Student: The target is a DUF2564 family protein from Syntrophomonadaceae.

Target sequence: MTQLDRSGRFLAQAGQSISEALDCAQSAHQSVMQAQIGLTMQEIEYAQNRVHEALLRIYQAQQFVSPENERLSAQLQIEHDRLLQEYQLFK

Starting nanobody sequence: QVQLQESGGGLVQAGGSLRLSCAASGNTFNIVVMGWYRQAPGKERELVASIDVFGGINYADSVKGRFTISRDNAKNTVYLQMNSLKPEDTAVYYCAAKDILSRLRDFSDPRAAKYWGQGTQVTVSS

This is the structural model for those sequences.
Amino acid sequence: MTQLDRSGRFLAQAGQSISEALDCAQSAHQSVMQAQIGLTMQEIEYAQNRVHEALLRIYQAQQFVSPENERLSAQLQIEHDRLLQEYQLFK
Amino acid sequence: QVQLQESGGGLVQAGGSLRLSCAASGNTFNIVVMGWYRQAPGKERELVASIDVFGGINYADSVKGRFTISRDNAKNTVYLQMNSLKPEDTAVYYCAAKDILSRLRDFSDPRAAKYWGQGTQVTVSS
Repeated sequence: MTQLDRSGRFLAQAGQSISEALDCAQSAHQSVMQAQIGLTMQEIEYAQNRVHEALLRIYQAQQFVSPENERLSAQLQIEHDRLLQEYQLFK
Repeated sequence: QVQLQESGGGLVQAGGSLRLSCAASGNTFNIVVMGWYRQAPGKERELVASIDVFGGINYADSVKGRFTISRDNAKNTVYLQMNSLKPEDTAVYYCAAKDILSRLRDFSDPRAAKYWGQGTQVTVSS
């Protein structure tokens, strides 16, 4: 294995982590909206679990983002804040 | 509520080793990062080492190659193995933890940590 393979693998992992975090945040949001409509305990529990997982994925993605990437950093912060509000919603 | 309890501090001669332990108890479900800060008299508290739930590890430049952080998930305990200790490592060492519900901040910023231990003194004599 070459140095390029390890470097390329790291960059792919970084991109994948960010993409997964944003997808998890979107899925969590949709699950919260569905639970607000359906109001079943199963939907609420599912939504709460999705929000918690999305918060973990946002944290993980933040580790790959330079503070100087203001657009992506702000996007992750916005999603984190939204997820915190959704975390509180069914409490 | 989470409580952090440090142990393993003490007095050691330069070149020696110590192992610090930090046991987390209480509602630890939301803990995402645990680590060690240190504070020498008259200095600001600084991050020494951290480990997150995904296995990501960070070290201060001044301790790289000498200190090793590790986690025992079954015991909710984090360890700091400190080798090749120098007098400049003398400080109070604090265990700290970040809650995932805290605002998104880098763990090197002490405001990122929601929970703190009481501290354990490490003294390295010449």

Tutor: All structures and binding outcomes here are computed predictions, not laboratory measurements.

Student: Numbering sequentially along each chain, what does Val32→Tyr in the nanobody do to binding?

Tutor: It is predicted to impair it severely. In the parent, the best design so far, Val32 in CDR1 rests against the target's Tyr59. The mutant has no reliable modelled pose, so its contacts are unknown, but a large ring may not fit where valine sits.

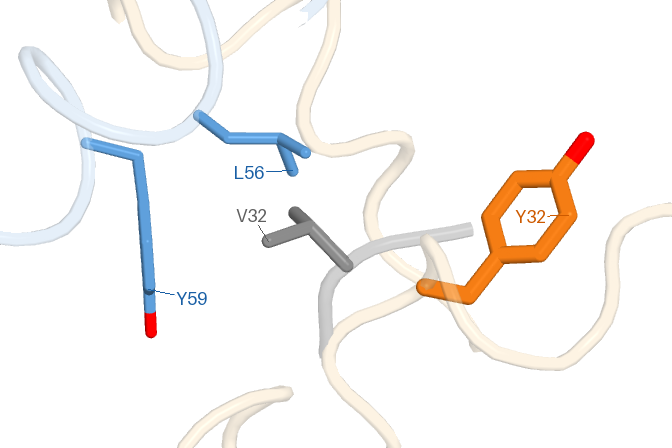
Val32→Tyr overlaid on the parent's pose near target Leu56 and Tyr59, with the old side chain gray, the new one orange and target residues blue. Throughout, dashed lines are the polar contacts of just the one model drawn; the text goes by what most predictions agree on, which may be fewer bonds.

Student: What happens to binding in the Phe29→Ile/Val32→Arg mutant?

Tutor: It likely drops sharply. The parent's Phe29 lies against target His52, and Val32 against target Tyr59, but the mutant cannot be placed with confidence. A long, charged arginine seems ill suited to valine's spot, though losing the Phe29 ring could also matter.

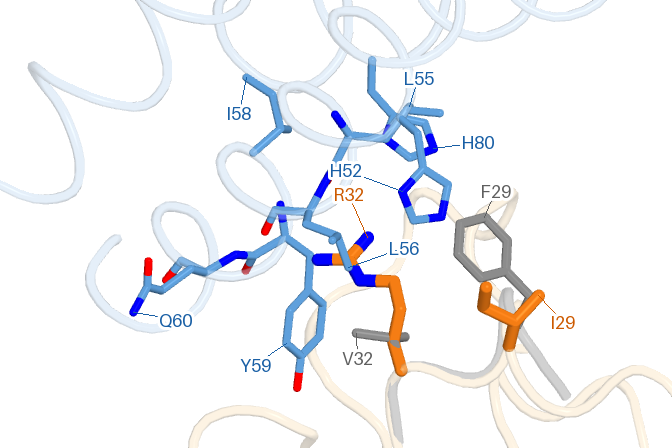
Phe29→Ile/Val32→Arg overlaid on the parent's pose, with target His52, Leu55, Leu56, Ile58, Tyr59, Gln60 and His80.

Student: What's the verdict on Ile100→Val?

Tutor: Indifferent: no real change in predicted binding. Ile100 in CDR3 nestles against target Leu55, Leu56 and Tyr59. The shorter valine keeps the leucines, loses Tyr59 and gains a backbone hydrogen bond to target His80. A smaller branched hydrophobe apparently suffices, but with no gain the parent stays.

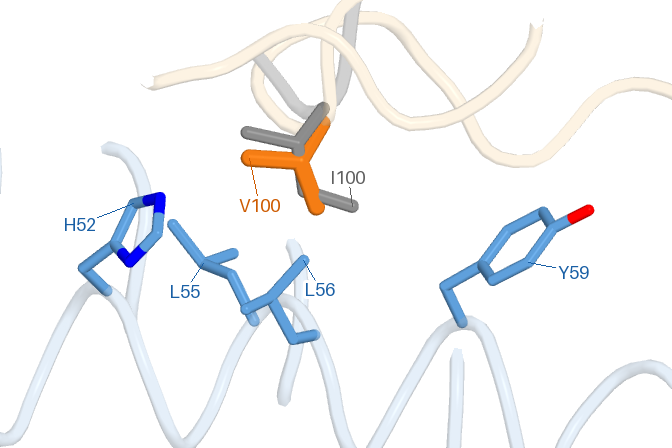
Ile100→Val beside target His52, Leu55, Leu56 and Tyr59.

Student: How would binding shift if the nanobody took on Ile100→Glu?

Tutor: It is expected to weaken greatly. No trustworthy pose emerges. Glutamate would bring a charge to the target's greasy Leu55 and Leu56, probably paying to shed its water without finding a partner.

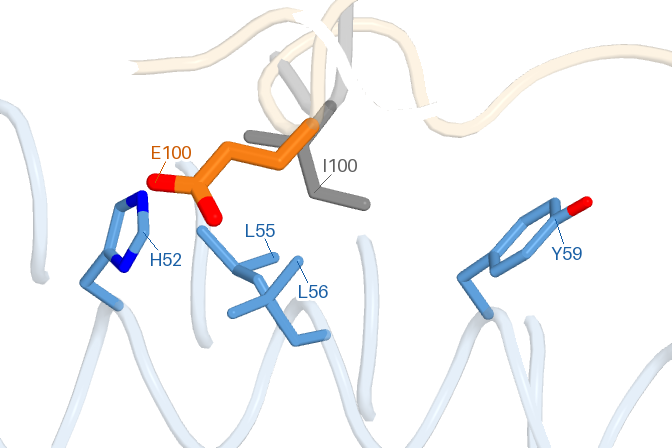
Ile100→Glu overlaid on the parent's pose, with target His52, Leu55, Leu56 and Tyr59.

Student: Would Phe29→Leu/Phe54→Tyr be a stronger or a weaker candidate?

Tutor: Weaker, by the prediction. Leu29 only grazes target His52, where phenylalanine sat firmly. In CDR2, Phe54 covers target Leu56, Tyr59 and Gln60, whereas tyrosine lets go of Leu56. Both sites lose packing, so either edit could be responsible.

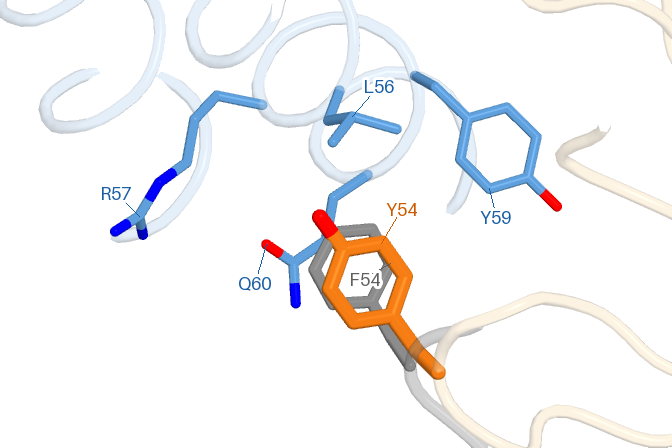
Phe54→Tyr with target Leu56, Arg57, Tyr59 and Gln60.

Student: Is binding preserved in Asn30→Tyr/Arg103→Gln?

Tutor: Yes, essentially preserved in the model. Asn30 in CDR1 hydrogen-bonds to target His52; tyrosine instead leans on His52 and target Tyr87, hydrogen-bonding to the latter. In CDR3, Gln103 gives up arginine's salt bridge to target Asp81 and only brushes target Gln77 and His80. The nanobody's Ser102 also loses its backbone hydrogen bond to His80. Gains and losses may cancel, and the parent is unchanged.

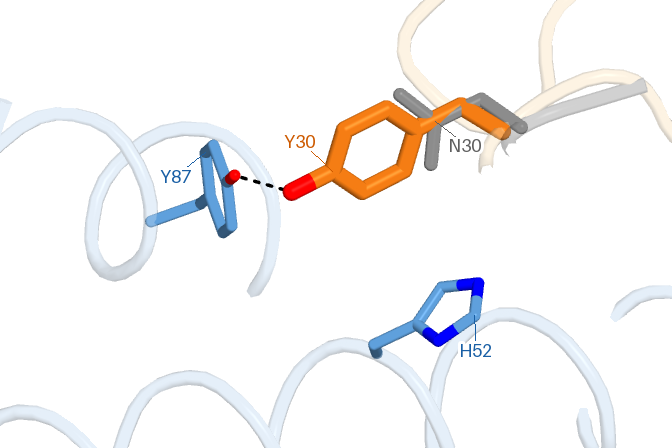
Asn30→Tyr with target His52 and Tyr87.

Student: Briefly, Phe54→His/Arg103→Lys and binding?

Tutor: The prediction is heavy impairment, with no dependable pose. Histidine is smaller and more polar than the ring that covered target Leu56, Tyr59 and Gln60. Lysine keeps the charge that paired with target Asp81, but has less reach. I suspect the histidine more, though the edits aren't separated.

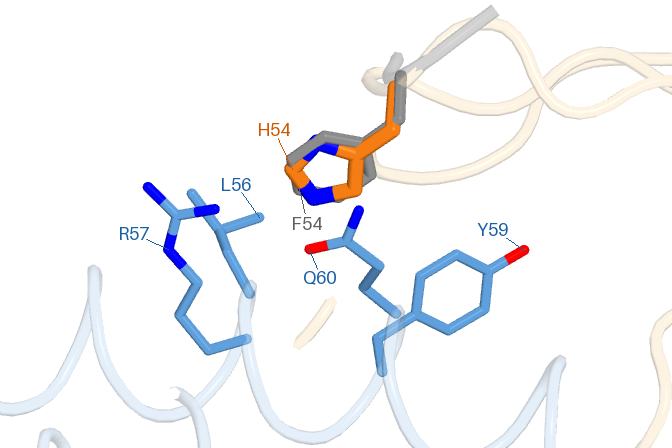
Phe54→His with target Leu56, Arg57, Tyr59 and Gln60.

Student: What happens to binding with Lys98→Arg/Arg103→Gln?

Tutor: It likely goes down. Lys98 in CDR3 only skims target Tyr59, and arginine adds just a faint touch on target His80. Gln103 again forfeits the salt bridge to target Asp81, and the nanobody's Ser102 again loses its backbone bond to His80. This time there seems to be little to compensate.

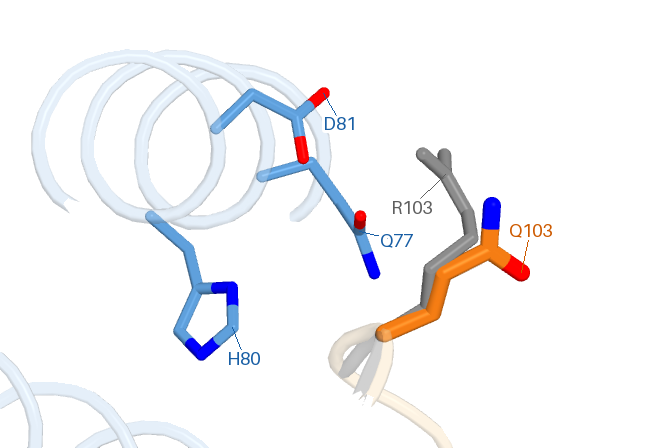
Arg103→Gln with target Gln77, His80 and Asp81.

Student: What's the verdict on Val33→Pro?

Tutor: Very unfavorable: much weaker predicted binding. Val33 in CDR1 sits against target Tyr59, and the mutant finds no convincing pose. Proline lacks a backbone amide hydrogen and restricts the chain, so it may distort the end of the loop.

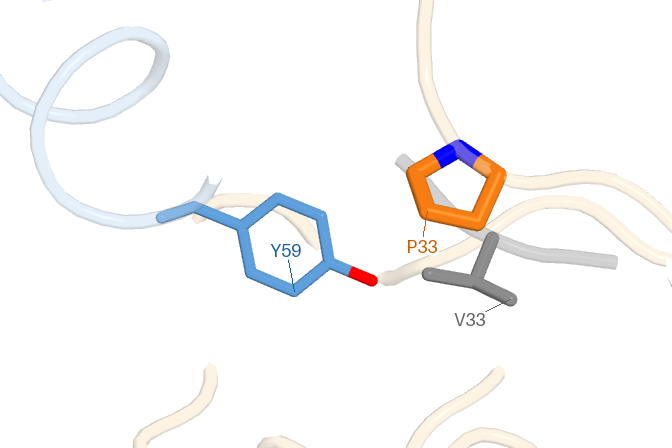
Val33→Pro with target Tyr59.

Student: How would binding shift with Val32→Ile?

Tutor: It would probably not shift. Isoleucine keeps valine's contact with target Tyr59, while the nanobody's Ile100 loses its own. Given the tyrosine and arginine mutants, this position seems to tolerate modest hydrophobic growth and perhaps little more. Valine stays.

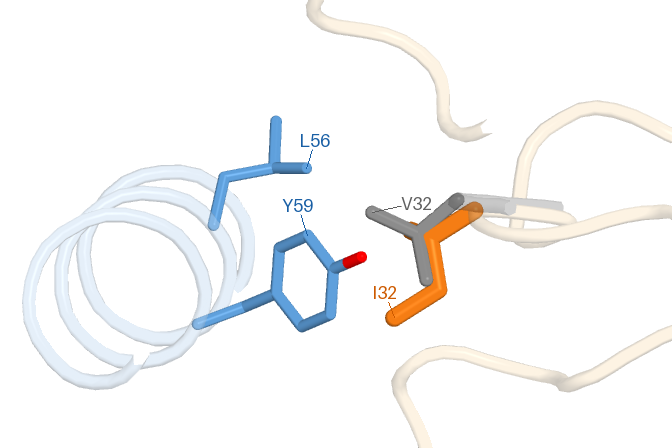
Val32→Ile with target Leu56 and Tyr59.

Student: Would Asp52→Glu make a stronger or a weaker candidate?

Tutor: Far weaker, the prediction suggests. The nanobody's Asp52, in CDR2, both touches and hydrogen-bonds to target Tyr59. With glutamate, the pose becomes uncertain. The charge is the same, so the extra methylene probably misplaces the carboxylate or crowds its neighbors.

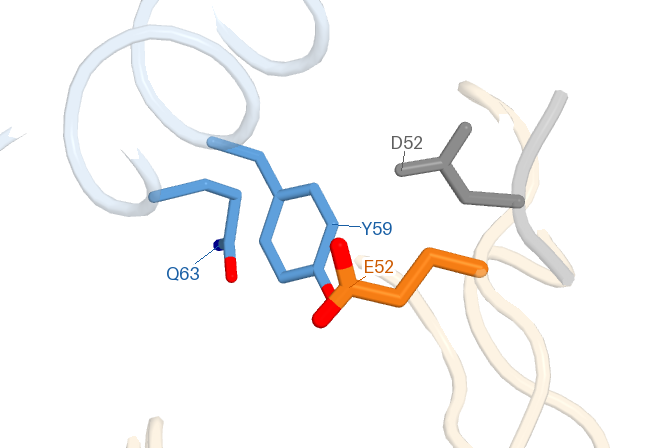
Asp52→Glu with target Tyr59 and Gln63.

Student: Is binding preserved in Phe54→Tyr/Ile100→Asp?

Tutor: No, it's greatly reduced in the model, and no credible pose remains. Both parent residues contact target Leu56 and Tyr59. Aspartate at 100 plausibly repeats glutamate's problem of charge against leucines, although the tyrosine may contribute.

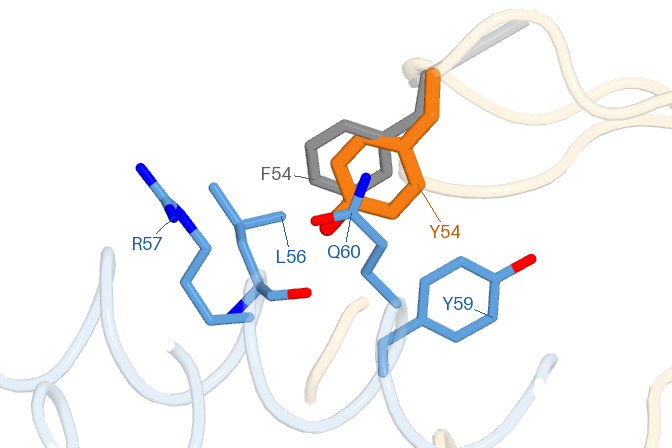
Phe54→Tyr overlaid on the parent's pose, with target Leu56, Arg57, Tyr59 and Gln60.

Student: Briefly, Asn30→Phe/Asn58→Lys and binding?

Tutor: It is predicted to improve. Phe30 trades asparagine's hydrogen bond to target His52 for ring contact with His52 and target Tyr87, much as tyrosine did. In CDR2, Asn58 has no steady partner, but the longer lysine reaches target Gln63 and hydrogen-bonds to it. Either or both may supply the gain. This mutant becomes the parent.

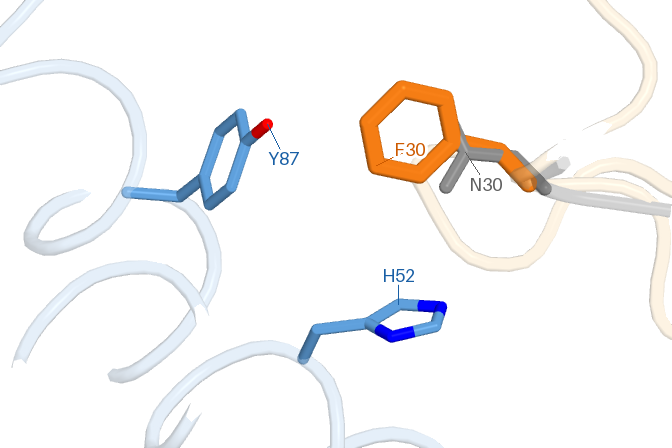
Asn30→Phe with target His52 and Tyr87.

Student: What happens to binding in the Phe30→Leu/Asp52→Glu mutant?

Tutor: It likely falls steeply, and the pose can't be resolved. Leucine removes the ring that met target His52 and Tyr87, while glutamate alters the partner of target Tyr59. Asp52→Glu was already very damaging alone, so we learn little about leucine.

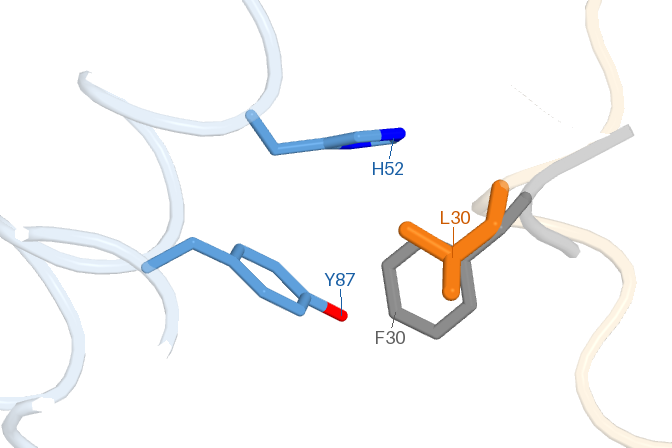
Phe30→Leu with target His52 and Tyr87.

Student: What's the verdict on Phe30→Ala/Ile100→Leu?

Tutor: Unfavorable: weaker predicted binding. Alanine keeps no steady hold on target His52 or Tyr87. Leu100 retains target Leu55 and Leu56, adding His52 and a backbone hydrogen bond to target His80. Elsewhere, the nanobody's Phe54 slips off Leu56 and its Lys58 loses target Gln63. The missing ring is a plausible cause, but leucine could also be shifting the fit.

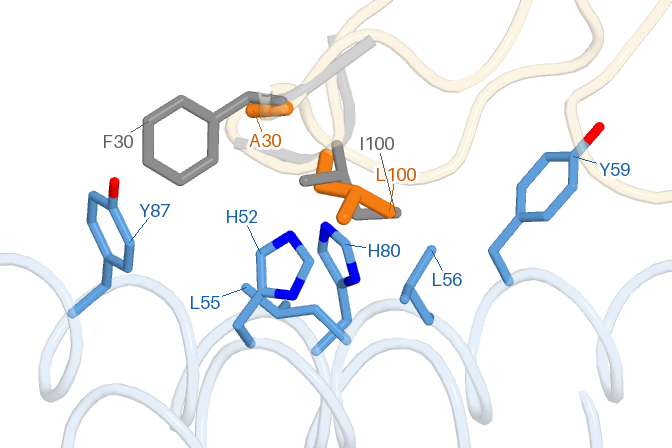
Phe30→Ala/Ile100→Leu with target His52, Leu55, Leu56, Tyr59, His80 and Tyr87.

Student: How would binding shift with Ser102→Thr?

Tutor: It would probably strengthen. In this parent, Ser102 in CDR3 only lightly touches target His80 and Leu84, and threonine does the same, so the contacts don't explain the gain. Its branched side chain might steady the loop. Thr102 is carried forward.

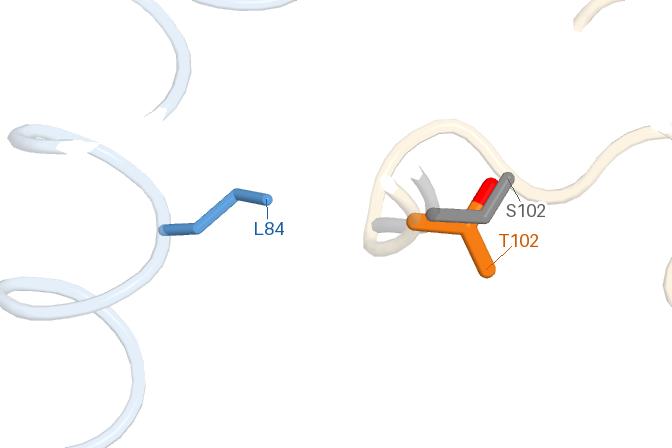
Ser102→Thr with target Leu84.

Student: Would Leu101→Phe be a stronger or a weaker candidate?

Tutor: Much weaker, the model suggests. Leu101 in CDR3 lies against target Leu84 and Tyr87. Phenylalanine keeps those and adds target Leu55, and the nanobody's Thr102 gains a backbone bond to target His80. But its Leu104 pulls away from target Tyr59 and Gln62. The bulkier ring may lever the loop out of position, despite the added contacts.

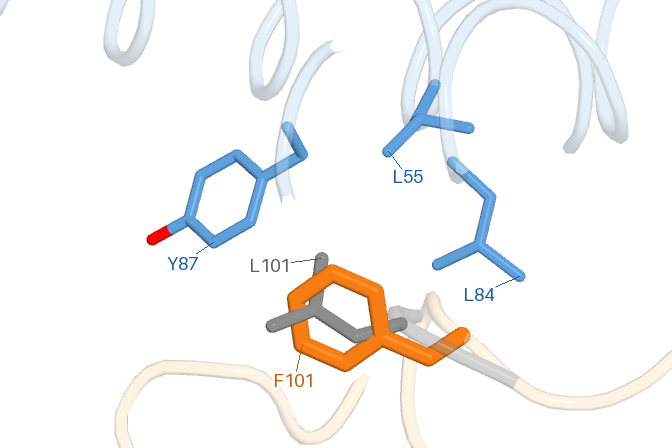
Leu101→Phe with target Leu55, Leu84 and Tyr87.

Student: Is binding preserved in Phe54→Trp/Thr102→Val?

Tutor: No, predicted binding is sharply reduced. Tryptophan still covers target Leu56, Tyr59 and Gln60, while Val102 merely grazes target His80 and leaves target Leu84. The nanobody's Ile100 regains Tyr59, but its Asp52 loses both hydrogen bond and packing there, and its Leu104 loses a backbone bond to target Gln77. The larger ring may displace Asp52, though valine can't be cleared.

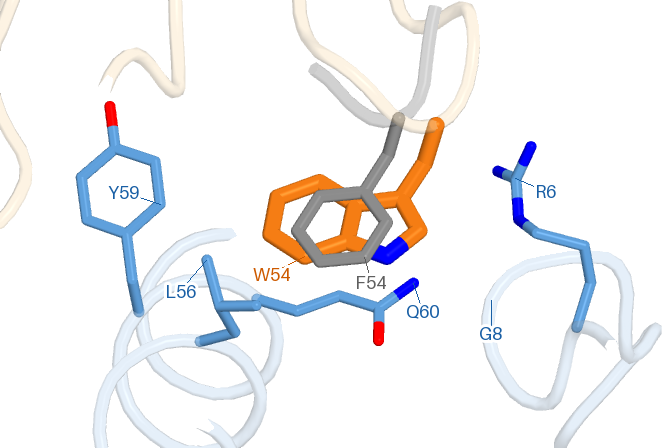
Phe54→Trp with target Arg6, Gly8, Leu56, Tyr59 and Gln60.

Student: Briefly, Lys98→Arg/Asp106→Tyr and binding?

Tutor: It is predicted to improve. Neither of these CDR3 residues has a steady partner in the parent. Arg98 now hydrogen-bonds to target His80, while Tyr106 settles against target Gln62 and Pro67 and hydrogen-bonds to the backbone of target Val65, extending the interface onto a loop.

The nanobody's Thr102 gains a backbone bond to His80. Its Leu104 picks up target Ile58 but loses target Tyr59 and the backbone bond to target Gln77, and its Arg103 loses the salt bridge to target Asp81. The new contacts apparently outweigh the losses, though neither edit can take sole credit. Both are kept.

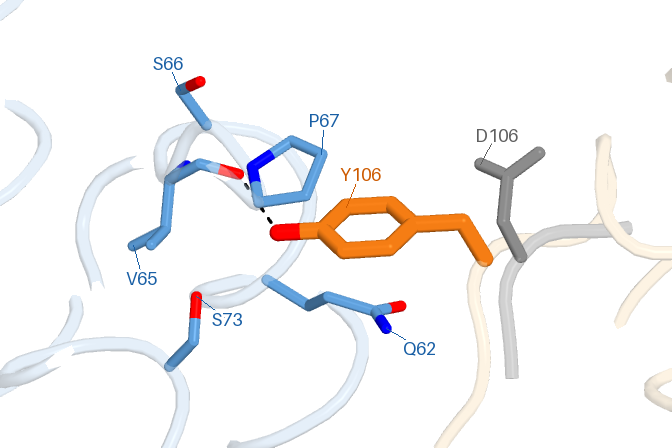
Asp106→Tyr with target Gln62, Val65, Ser66, Pro67 and Ser73.

Student: Which design comes out best overall?

Tutor: That last mutant, which carries Asn30→Phe/Asn58→Lys/Lys98→Arg/Ser102→Thr/Asp106→Tyr. Its predicted binding is far better than the starting nanobody's, and its interface is modelled with confidence.

Final sequence: QVQLQESGGGLVQAGGSLRLSCAASGNTFFIVVMGWYRQAPGKERELVASIDVFGGIKYADSVKGRFTISRDNAKNTVYLQMNSLKPEDTAVYYCAARDILTRLRYFSDPRAAKYWGQGTQVTVSS

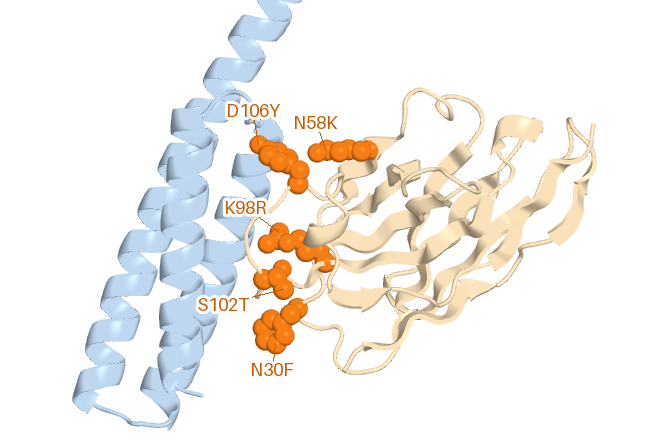
The whole final complex, with the target pale blue, the nanobody pale orange and side chains that differ from the start as orange spheres.

Student: So what does this target want from a binder?

Tutor: The predictions favor a close, largely hydrophobic fit on its helices, centered on target Tyr59. Around that ring, they favor small branched residues at nanobody positions 32 and 33, a short, hydrogen-bonding aspartate at 52 and phenylalanine at 54. Target Leu55 and Leu56 suit isoleucine or valine at nanobody position 100, and target Leu84 and Tyr87 suit leucine at 101. The nanobody's Leu104 spans target Ile58, Gln62, Leu76, Gln77 and His80, though no mutant replaces it.

The predicted gains come around that core. The best design has rings at 29 and 30 against target His52, the second also reaching Tyr87, and a tyrosine at 106 against the target's loop. Its Lys58 and Arg98 hydrogen-bond to target Gln63 and His80, respectively. Most of these additions arrive in pairs, and only threonine at 102 is shown to help alone. The salt bridge to target Asp81 appears dispensable when other contacts compensate.

The predictions disfavor acidic residues at nanobody position 100, proline at 33, and extra bulk or length where the fit seems snug: tyrosine at 32, glutamate at 52 and phenylalanine at 101. Every mutant replacing Phe54 also fares worse, though always with a second edit, so the predictions favor leaving that ring in place.